# Minibinder variants against a MazEF toxin

The target is the mRNA-degrading endonuclease toxin of a MazEF toxin-antitoxin module from Streptosporangiaceae.

Target sequence: MSPGDVWIVKHPVYGSEQVVLLSGALYNRQARVVFAAPVRTLVDSQGYSVPLSRGGYAAIDSMRMLAREDLIEQAGRLEEMDVTQIKIVLSVIFDLDID

Starting binder: FSPGRFTPRERFNNRVARLYERGDVESAVELAEKAPASDARSFLDFLEKARSQYRYFGKEGTRAYRRLRRLIRRVERILEEKEAA

The two are predicted to dock like this:
Amino acid sequence: MSPGDVWIVKHPVYGSEQVVLLSGALYNRQARVVFAAPVRTLVDSQGYSVPLSRGGYAAIDSMRMLAREDLIEQAGRLEEMDVTQIKIVLSVIFDLDID
Amino acid sequence: FSPGRFTPRERFNNRVARLYERGDVESAVELAEKAPASDARSFLDFLEKARSQYRYFGKEGTRAYRRLRRLIRRVERILEEKEAA
Repeated sequence: MSPGDVWIVKHPVYGSEQVVLLSGALYNRQARVVFAAPVRTLVDSQGYSVPLSRGGYAAIDSMRMLAREDLIEQAGRLEEMDVTQIKIVLSVIFDLDID
Repeated sequence: FSPGRFTPRERFNNRVARLYERGDVESAVELAEKAPASDARSFLDFLEKARSQYRYFGKEGTRAYRRLRRLIRRVERILEEKEAA
């Protein structure tokens, strides 16, 4: 489980949804929860959403923790260019300008 | 989001994005020099999108932004040479 992996997950209100994992592979191997952002089909928000090359948007500022058991099925993986754009947004949200 | 195997364009994109993320600018430039103009254009578009994100968030003062600007200029020259040929 790595950043950019797209999963179908349980949602208590909507039944299921697609998310993209944000947390690192090392963290995910040992953690009880993972961090993910929703993948949406309609653009509505600016700023912290990343348009995906294979369609949809990752709503990074709507990220949440998910229990590992809520990950139902891996649907695929983002192109690495999309993952890089997501990481730029994450660095802004968390103020991570370490050069 | 549409799952599936990556296309040749996407495989090129994945390679240059990984090199960019690692800071291996010289290998990324070398791949762009060897690539068709359309792939080099795709890489430039990616870099321009990243530049727009840094600008939108007011991050022009960072080393990452300065490095990105320099890389954009190098890929622009590569693309100009391919298109002039």

All structures and binding effects here are model predictions, and experiments might show otherwise.

## 1. N13→Y, K49→Q, Y54→V

Binder N13 hydrogen-bonds to target E79, K49 bonds to the backbone of target P51, and Y54 rests on target I88. The variant is predicted to engage the target far less tightly than the baseline (the best design so far, here the starting binder). It has no reliable pose, so the cause is unclear. Mutations are carried forward only when they improve on the baseline.

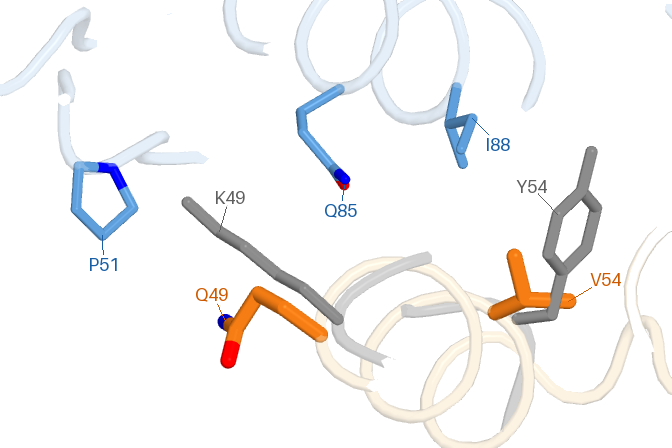
K49→Q and Y54→V near target P51, Q85 and I88, with old side chains gray, new ones orange and target residues blue. The close-ups each come from a single predicted structure, whose polar contacts are dashed; the description keeps to bonds found in a majority of the models.

## 2. F1→M, P3→S, F57→H

Binder F1 nestles among target V6, R54 and G76–L78, P3 grazes target R54, and F57 lies against target Y48 and V92. This variant is the weaker predicted binder. H57 keeps both partners, but M1 and S3 make no lasting contact. The N-terminal loop also loses backbone bonds to target R54, a plausible cost.

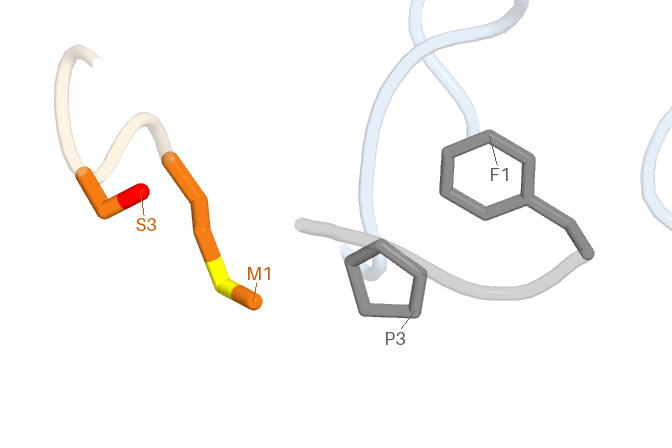
F1→M and P3→S, with no target residue near enough to draw.

## 3. F6→L, Y20→Q, Q53→F

Binder F6 touches target L78 and E79, Y20 meets target T84, and Q53 sits against target Q85 and I88. With these mutations, the binder may well bind far less avidly, the model suggests. No dependable pose emerges. Lost aromatic packing or crowding by F53 could be responsible.

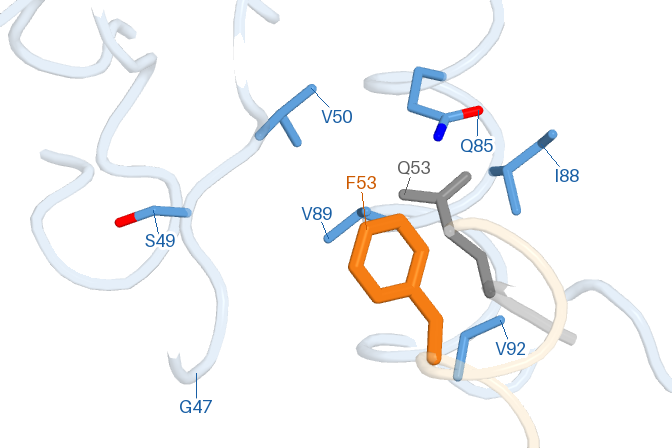
Q53→F near target Q85, I88, V89 and V92.

## 4. F1→L, F43→L, R63→K

Binder F1 occupies its site beside target L78, F43 brushes target M81, and R63 bonds through its backbone to target D99. The result is a much looser binder in the prediction. Although the mutations are conservative, the pose is uncertain and offers no explanation.

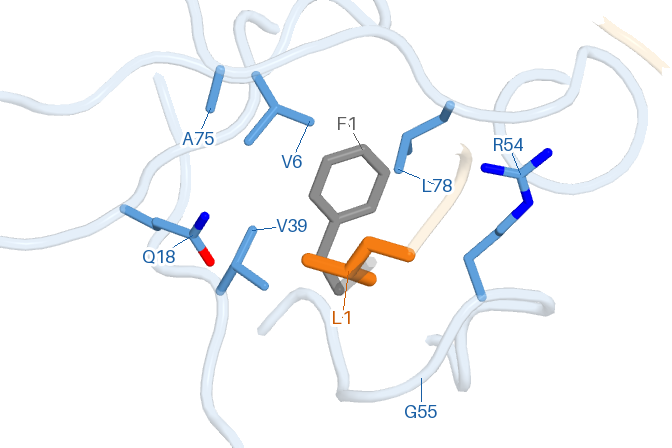
F1→L near target V6, R54, G55 and L78.

## 5. F6→L, E10→P, N14→G

Binder F6 lies on target L78 and E79, E10 forms a salt bridge with target R54, and N14 bonds to the backbone of target E80. The variant is modelled to engage less tightly. L6 and P10 disengage, G14 only skims target E80, and the pose shifts. Proline and glycine may also unsettle the binder's first helix.

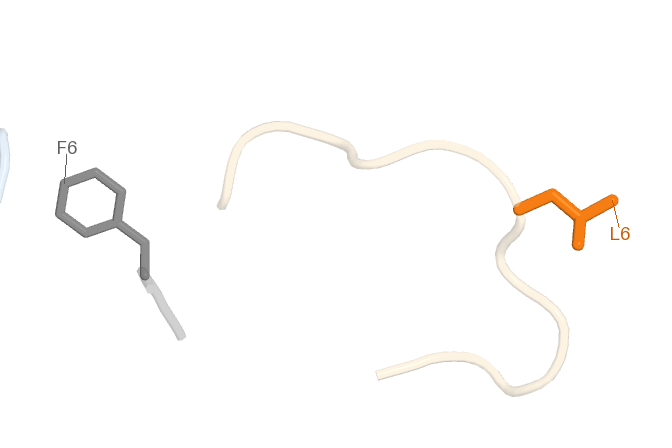
F6→L, with no target residue in drawing range.

## 6. F1→N, T7→V, R18→E

Binder F1 contacts target V6 and L78, T7 grazes target R54, and R18 leans on target E80. This variant is computed to be the weaker binder. None of the new residues holds a contact, and the loop sheds bonds to target R54. E18 may also be repelled by target E80.

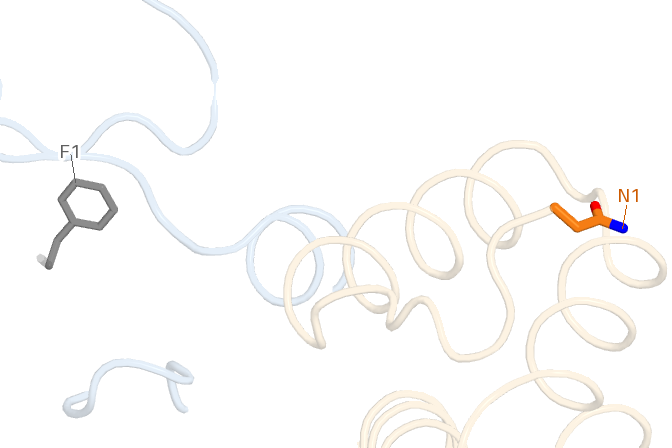
F1→N, with no target residue close enough to show.

## 7. F6→N, A50→N, A64→Y

Binder F6 covers target L78 and E79, A50 lightly meets target Q85 and I88, and the A64 backbone bonds to target D99. Binding is expected to be far less avid. N50 gains a hydrogen bond to target Q85, but N6 detaches, Y64 loses the D99 bond, and loop bonds to target R54 disappear. These losses probably outweigh the gain.

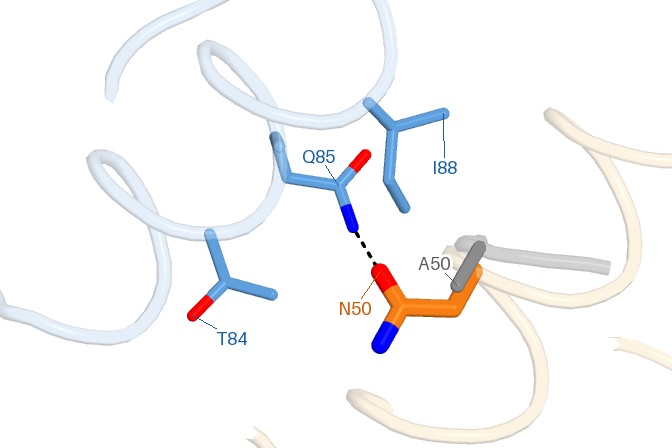
A50→N near target T84, Q85 and I88.

## 8. V25→D, K49→R, Q53→L

Binder V25 is off the interface, K49 contacts target P51 and Q85, and Q53 touches target Q85 and I88. The result is predicted to bind about as tightly as the baseline, which stays. Nonpolar L53 additionally reaches target V89, while R49 loses the backbone bond to target P51. The two effects may cancel.

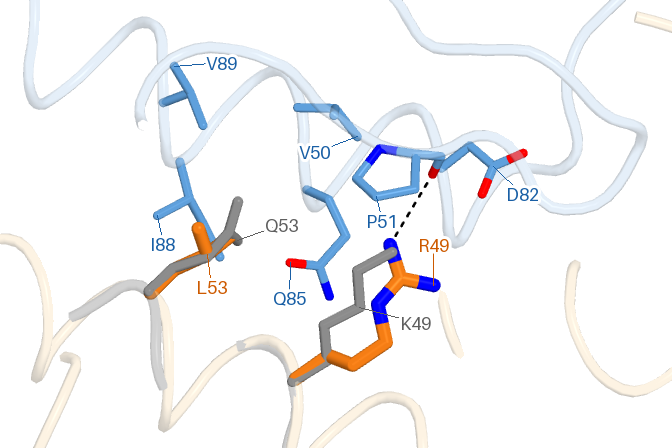
Q53→L and K49→R near target P51, Q85, I88 and V89.

## 9. F46→Y, Y56→Q, F57→V

Binder F46 rests on target M81, T84 and Q85, Y56 grazes target G47, and F57 spans target Y48 and V92. The variant is predicted to engage far less tightly. With no trustworthy pose, the loss of two aromatic rings and the added hydroxyl at 46 are only suspects.

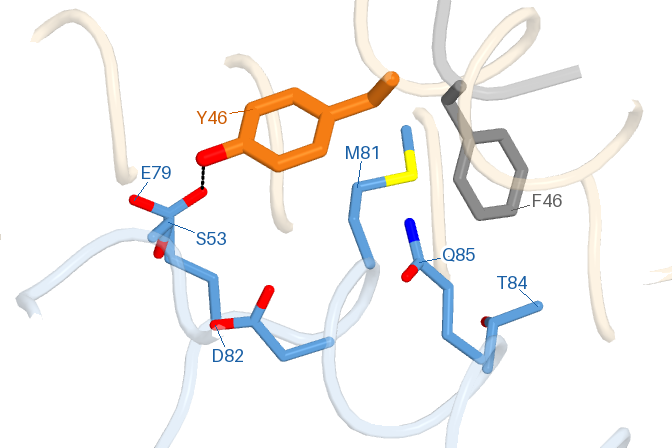
F46→Y near target M81, T84 and Q85.

## 10. F1→N, E10→Q, F57→L

Binder F1 sits by target L78, E10 pairs with target R54 but lies near acidic target E79, and F57 contacts target Y48 and V92. This is a much weaker binder in the model. Q10 bonds to target E79 but gives up the salt bridge, N1 detaches, and L57 keeps only target V92. The pose shifts, and relieving the charge repulsion apparently cannot compensate.

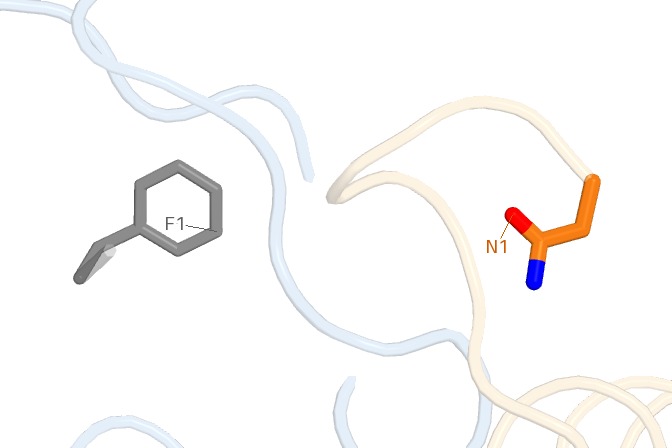
F1→N, with no target residue near enough to appear.

## 11. F1→N, S2→N, F57→L

Binder F1 tucks against target G76–L78, the S2 backbone bonds to target R54, and F57 meets target Y48 and V92. Binding may well be far less avid, by this prediction. L57 retains both partners, but N1 only brushes target R77 and L78, and N2 lets go. The loosened loop is a likely contributor.

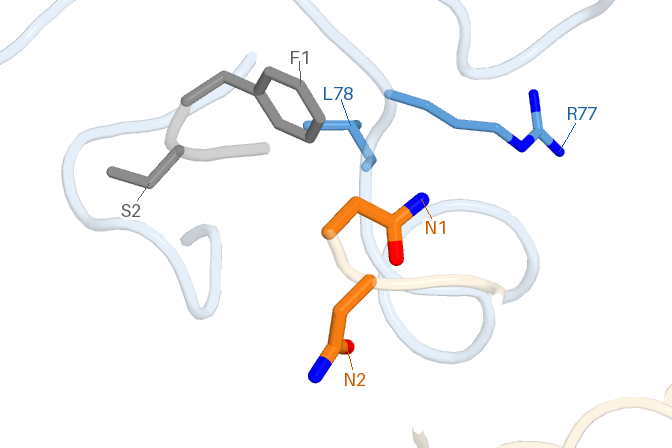
F1→N and S2→N near target R77 and L78.

## 12. F1→A, F6→L, R63→N

Binder F1 and F6 both touch target L78, while R63 holds target D99. The resulting binder is computed to be looser. All three new residues lose contact, though binder R67 picks up a salt bridge with target D99. Removing both rings probably leaves the loop little to grip with.

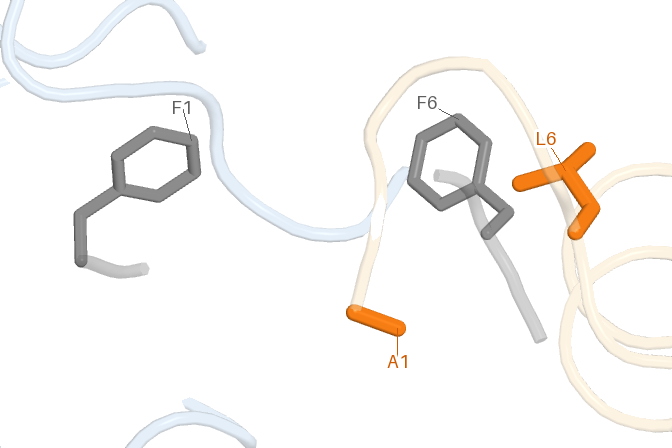
F1→A and F6→L, with no target residue within drawing distance.

## 13. F1→L, F46→Y, K59→R

Binder F1 adjoins target L78, F46 covers target M81, T84 and Q85, and K59 touches target V92 while pairing with target D95 and D97. The variant is expected to engage far less tightly. L1 moves toward target Q18 and V39, Y46 trades its contact with target Q85 for a bond to target T84, and R59 keeps only target D95. Any of these could contribute.

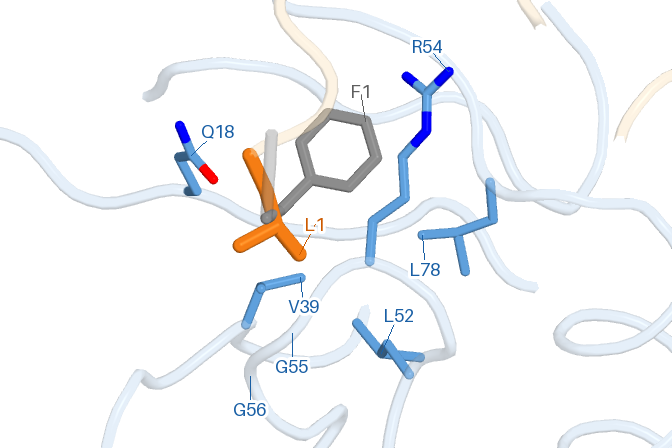
F1→L near target Q18, V39 and G55.

## 14. N13→H, N14→L, Y20→I

Binder N13 and N14 hydrogen-bond to target E79 and the target E80 backbone, respectively, and Y20 rests on target T84. This variant is by far the weaker predicted binder, and its pose is unresolved. Leucine cannot donate a side-chain hydrogen bond, which may matter along this acidic stretch.

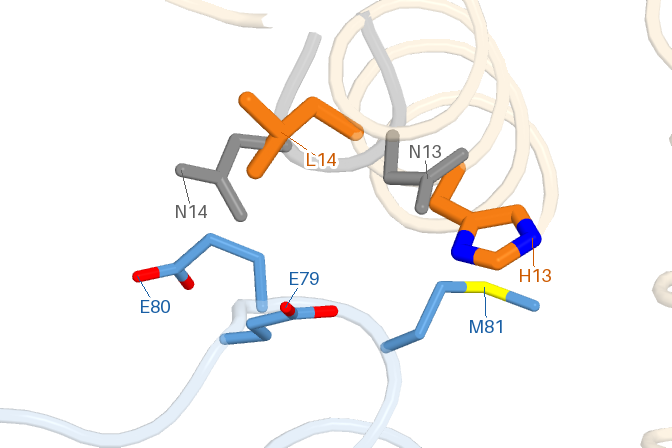
N13→H and N14→L near target E79, E80 and M81.

## 15. F6→W, A50→T, Q53→L

Binder F6 contacts target L78 and E79, while A50 grazes and Q53 presses on target Q85 and I88. With these mutations, the binder is predicted to bind more avidly, and it becomes the baseline.

The larger W6 ring also reaches target R54, T50 hydrogen-bonds to target Q85, and L53 extends to target V89. L53 brought no net gain in variant 8, so W6 or T50 may matter more, but neither is isolated.

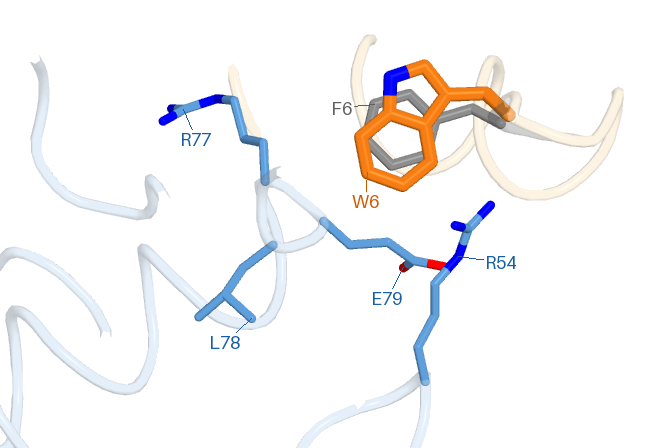
F6→W near target R54, R77, L78 and E79.

## 16. E10→V, V16→T, K49→Y

In the new baseline, E10 pairs with target R54, V16 skims target M81, and K49 touches target Q85. The result is modelled as a much looser binder. Y49 adds contact with target P51, but V10 cannot form the salt bridge, and binder F1 and S2 lose backbone bonds. Weaker attachment around target R54 may explain the drop.

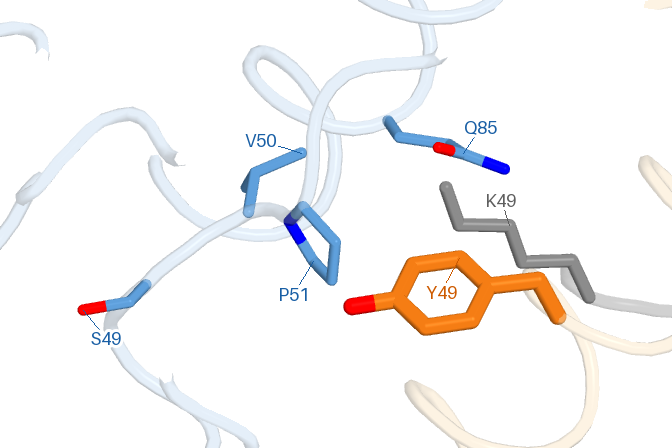
K49→Y near target P51 and Q85.

## 17. N14→Q, R18→Q, L53→V

Binder N14 bonds to the target E80 backbone, R18 leans on that same residue, and L53 covers target Q85, I88 and V89. The variant is predicted to engage far less tightly. Q14 loses the bond, Q18 disengages, and V53 touches only target V89 and V92. Side-chain length probably matters at 14 and 53.

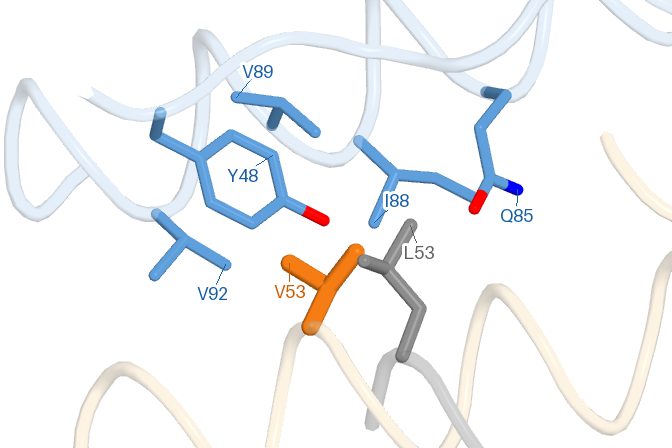
L53→V near target Q85, I88, V89 and V92.

## 18. F1→N, S2→N, W6→L

Binder F1 contacts target V6 and G76–L78, S2 bonds to target R54, and W6 lies across target R54, L78 and E79. This variant is expected to be the weaker binder. All three positions detach, and binder E10 loses its salt bridge. Leucine again seems a poor substitute for a ring at 6.

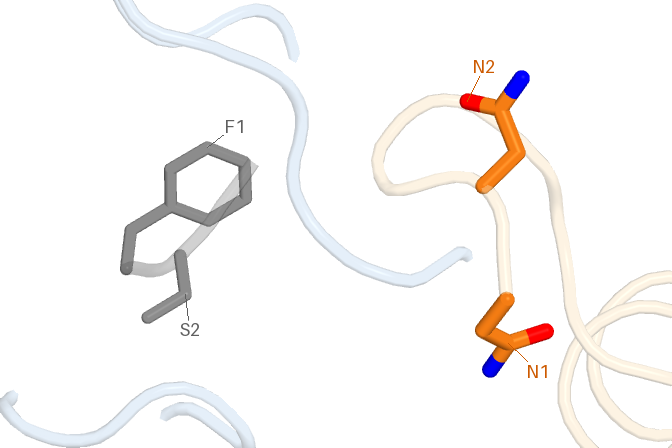
F1→N, S2→N, with no target residue close enough to draw.

## 19. F1→Q, S52→G, Y54→F

Binder F1 sits against target V6 and G76–L78, S52 makes no lasting contact, and Y54 touches target I88 and I98. The binder is predicted to bind more avidly, and these mutations are kept.

Q1 forms a backbone-to-backbone bond with target R77, G52 stays off the interface, and F54 retains only target I98. The contacts do not readily explain the gain. Loop bonds to target R54 vanish here too, so neither they nor F1 appear essential, and their loss alone cannot account for the earlier declines.

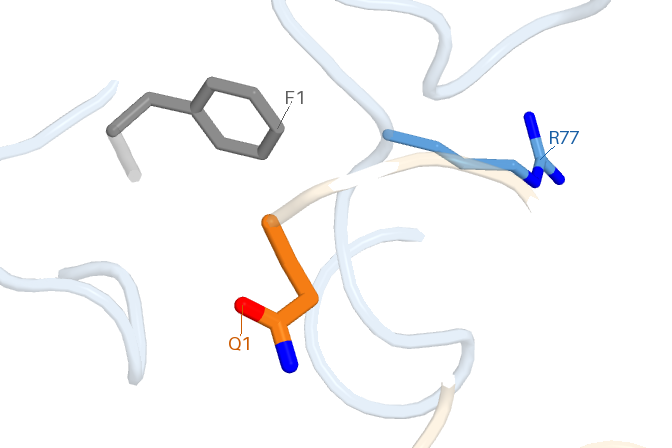
F1→Q beside target R77.

## What the predictions favor

Variant 19 is the best design overall, with a confidently modelled interface and far stronger predicted binding than the start. It carries F1→Q, F6→W, A50→T, S52→G, Q53→L and Y54→F.

Final binder: QSPGRWTPRERFNNRVARLYERGDVESAVELAEKAPASDARSFLDFLEKTRGLFRYFGKEGTRAYRRLRRLIRRVERILEEKEAA

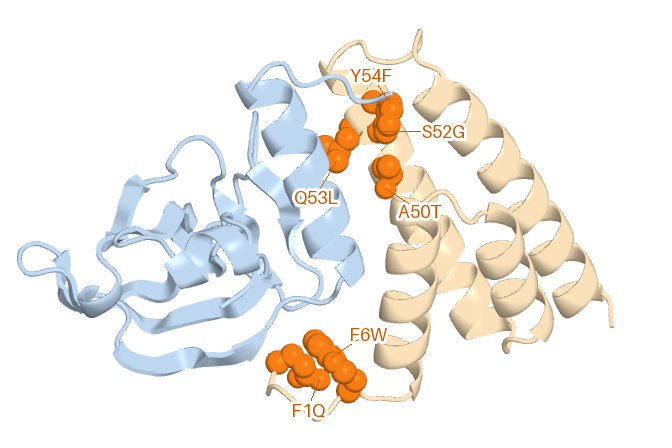
The final complex, with the target pale blue, the binder pale orange and side chains that differ from the start as orange spheres.

Because mutations always come in threes, individual preferences remain inferences. Along the target's M81–V92 helix, the predictions favor nonpolar packing: binder F46 on target M81, T84 and Q85, L53 on target I88 and V89, and F57 on target V92 and nearby Y48. Binder Y20 rests on target T84, and F54 meets target I98.

Polar groups complete the site. Binder N13 and N14 bond to target E79 and E80, T50 bonds to target Q85, and E21 pairs with target K87. Backbone bonds join binder Q1 to target R77, and binder R63 and A64 to target D99. Position 6 appears to want a large aromatic ring, which finally lies on target R77 and E79.

The predictions argue against removing the rings at binder positions 6, 20 and 57, replacing E10, N13 or N14, putting tyrosine at 46, or using valine or phenylalanine at 53. Every variant with such a change is computed to bind more weakly.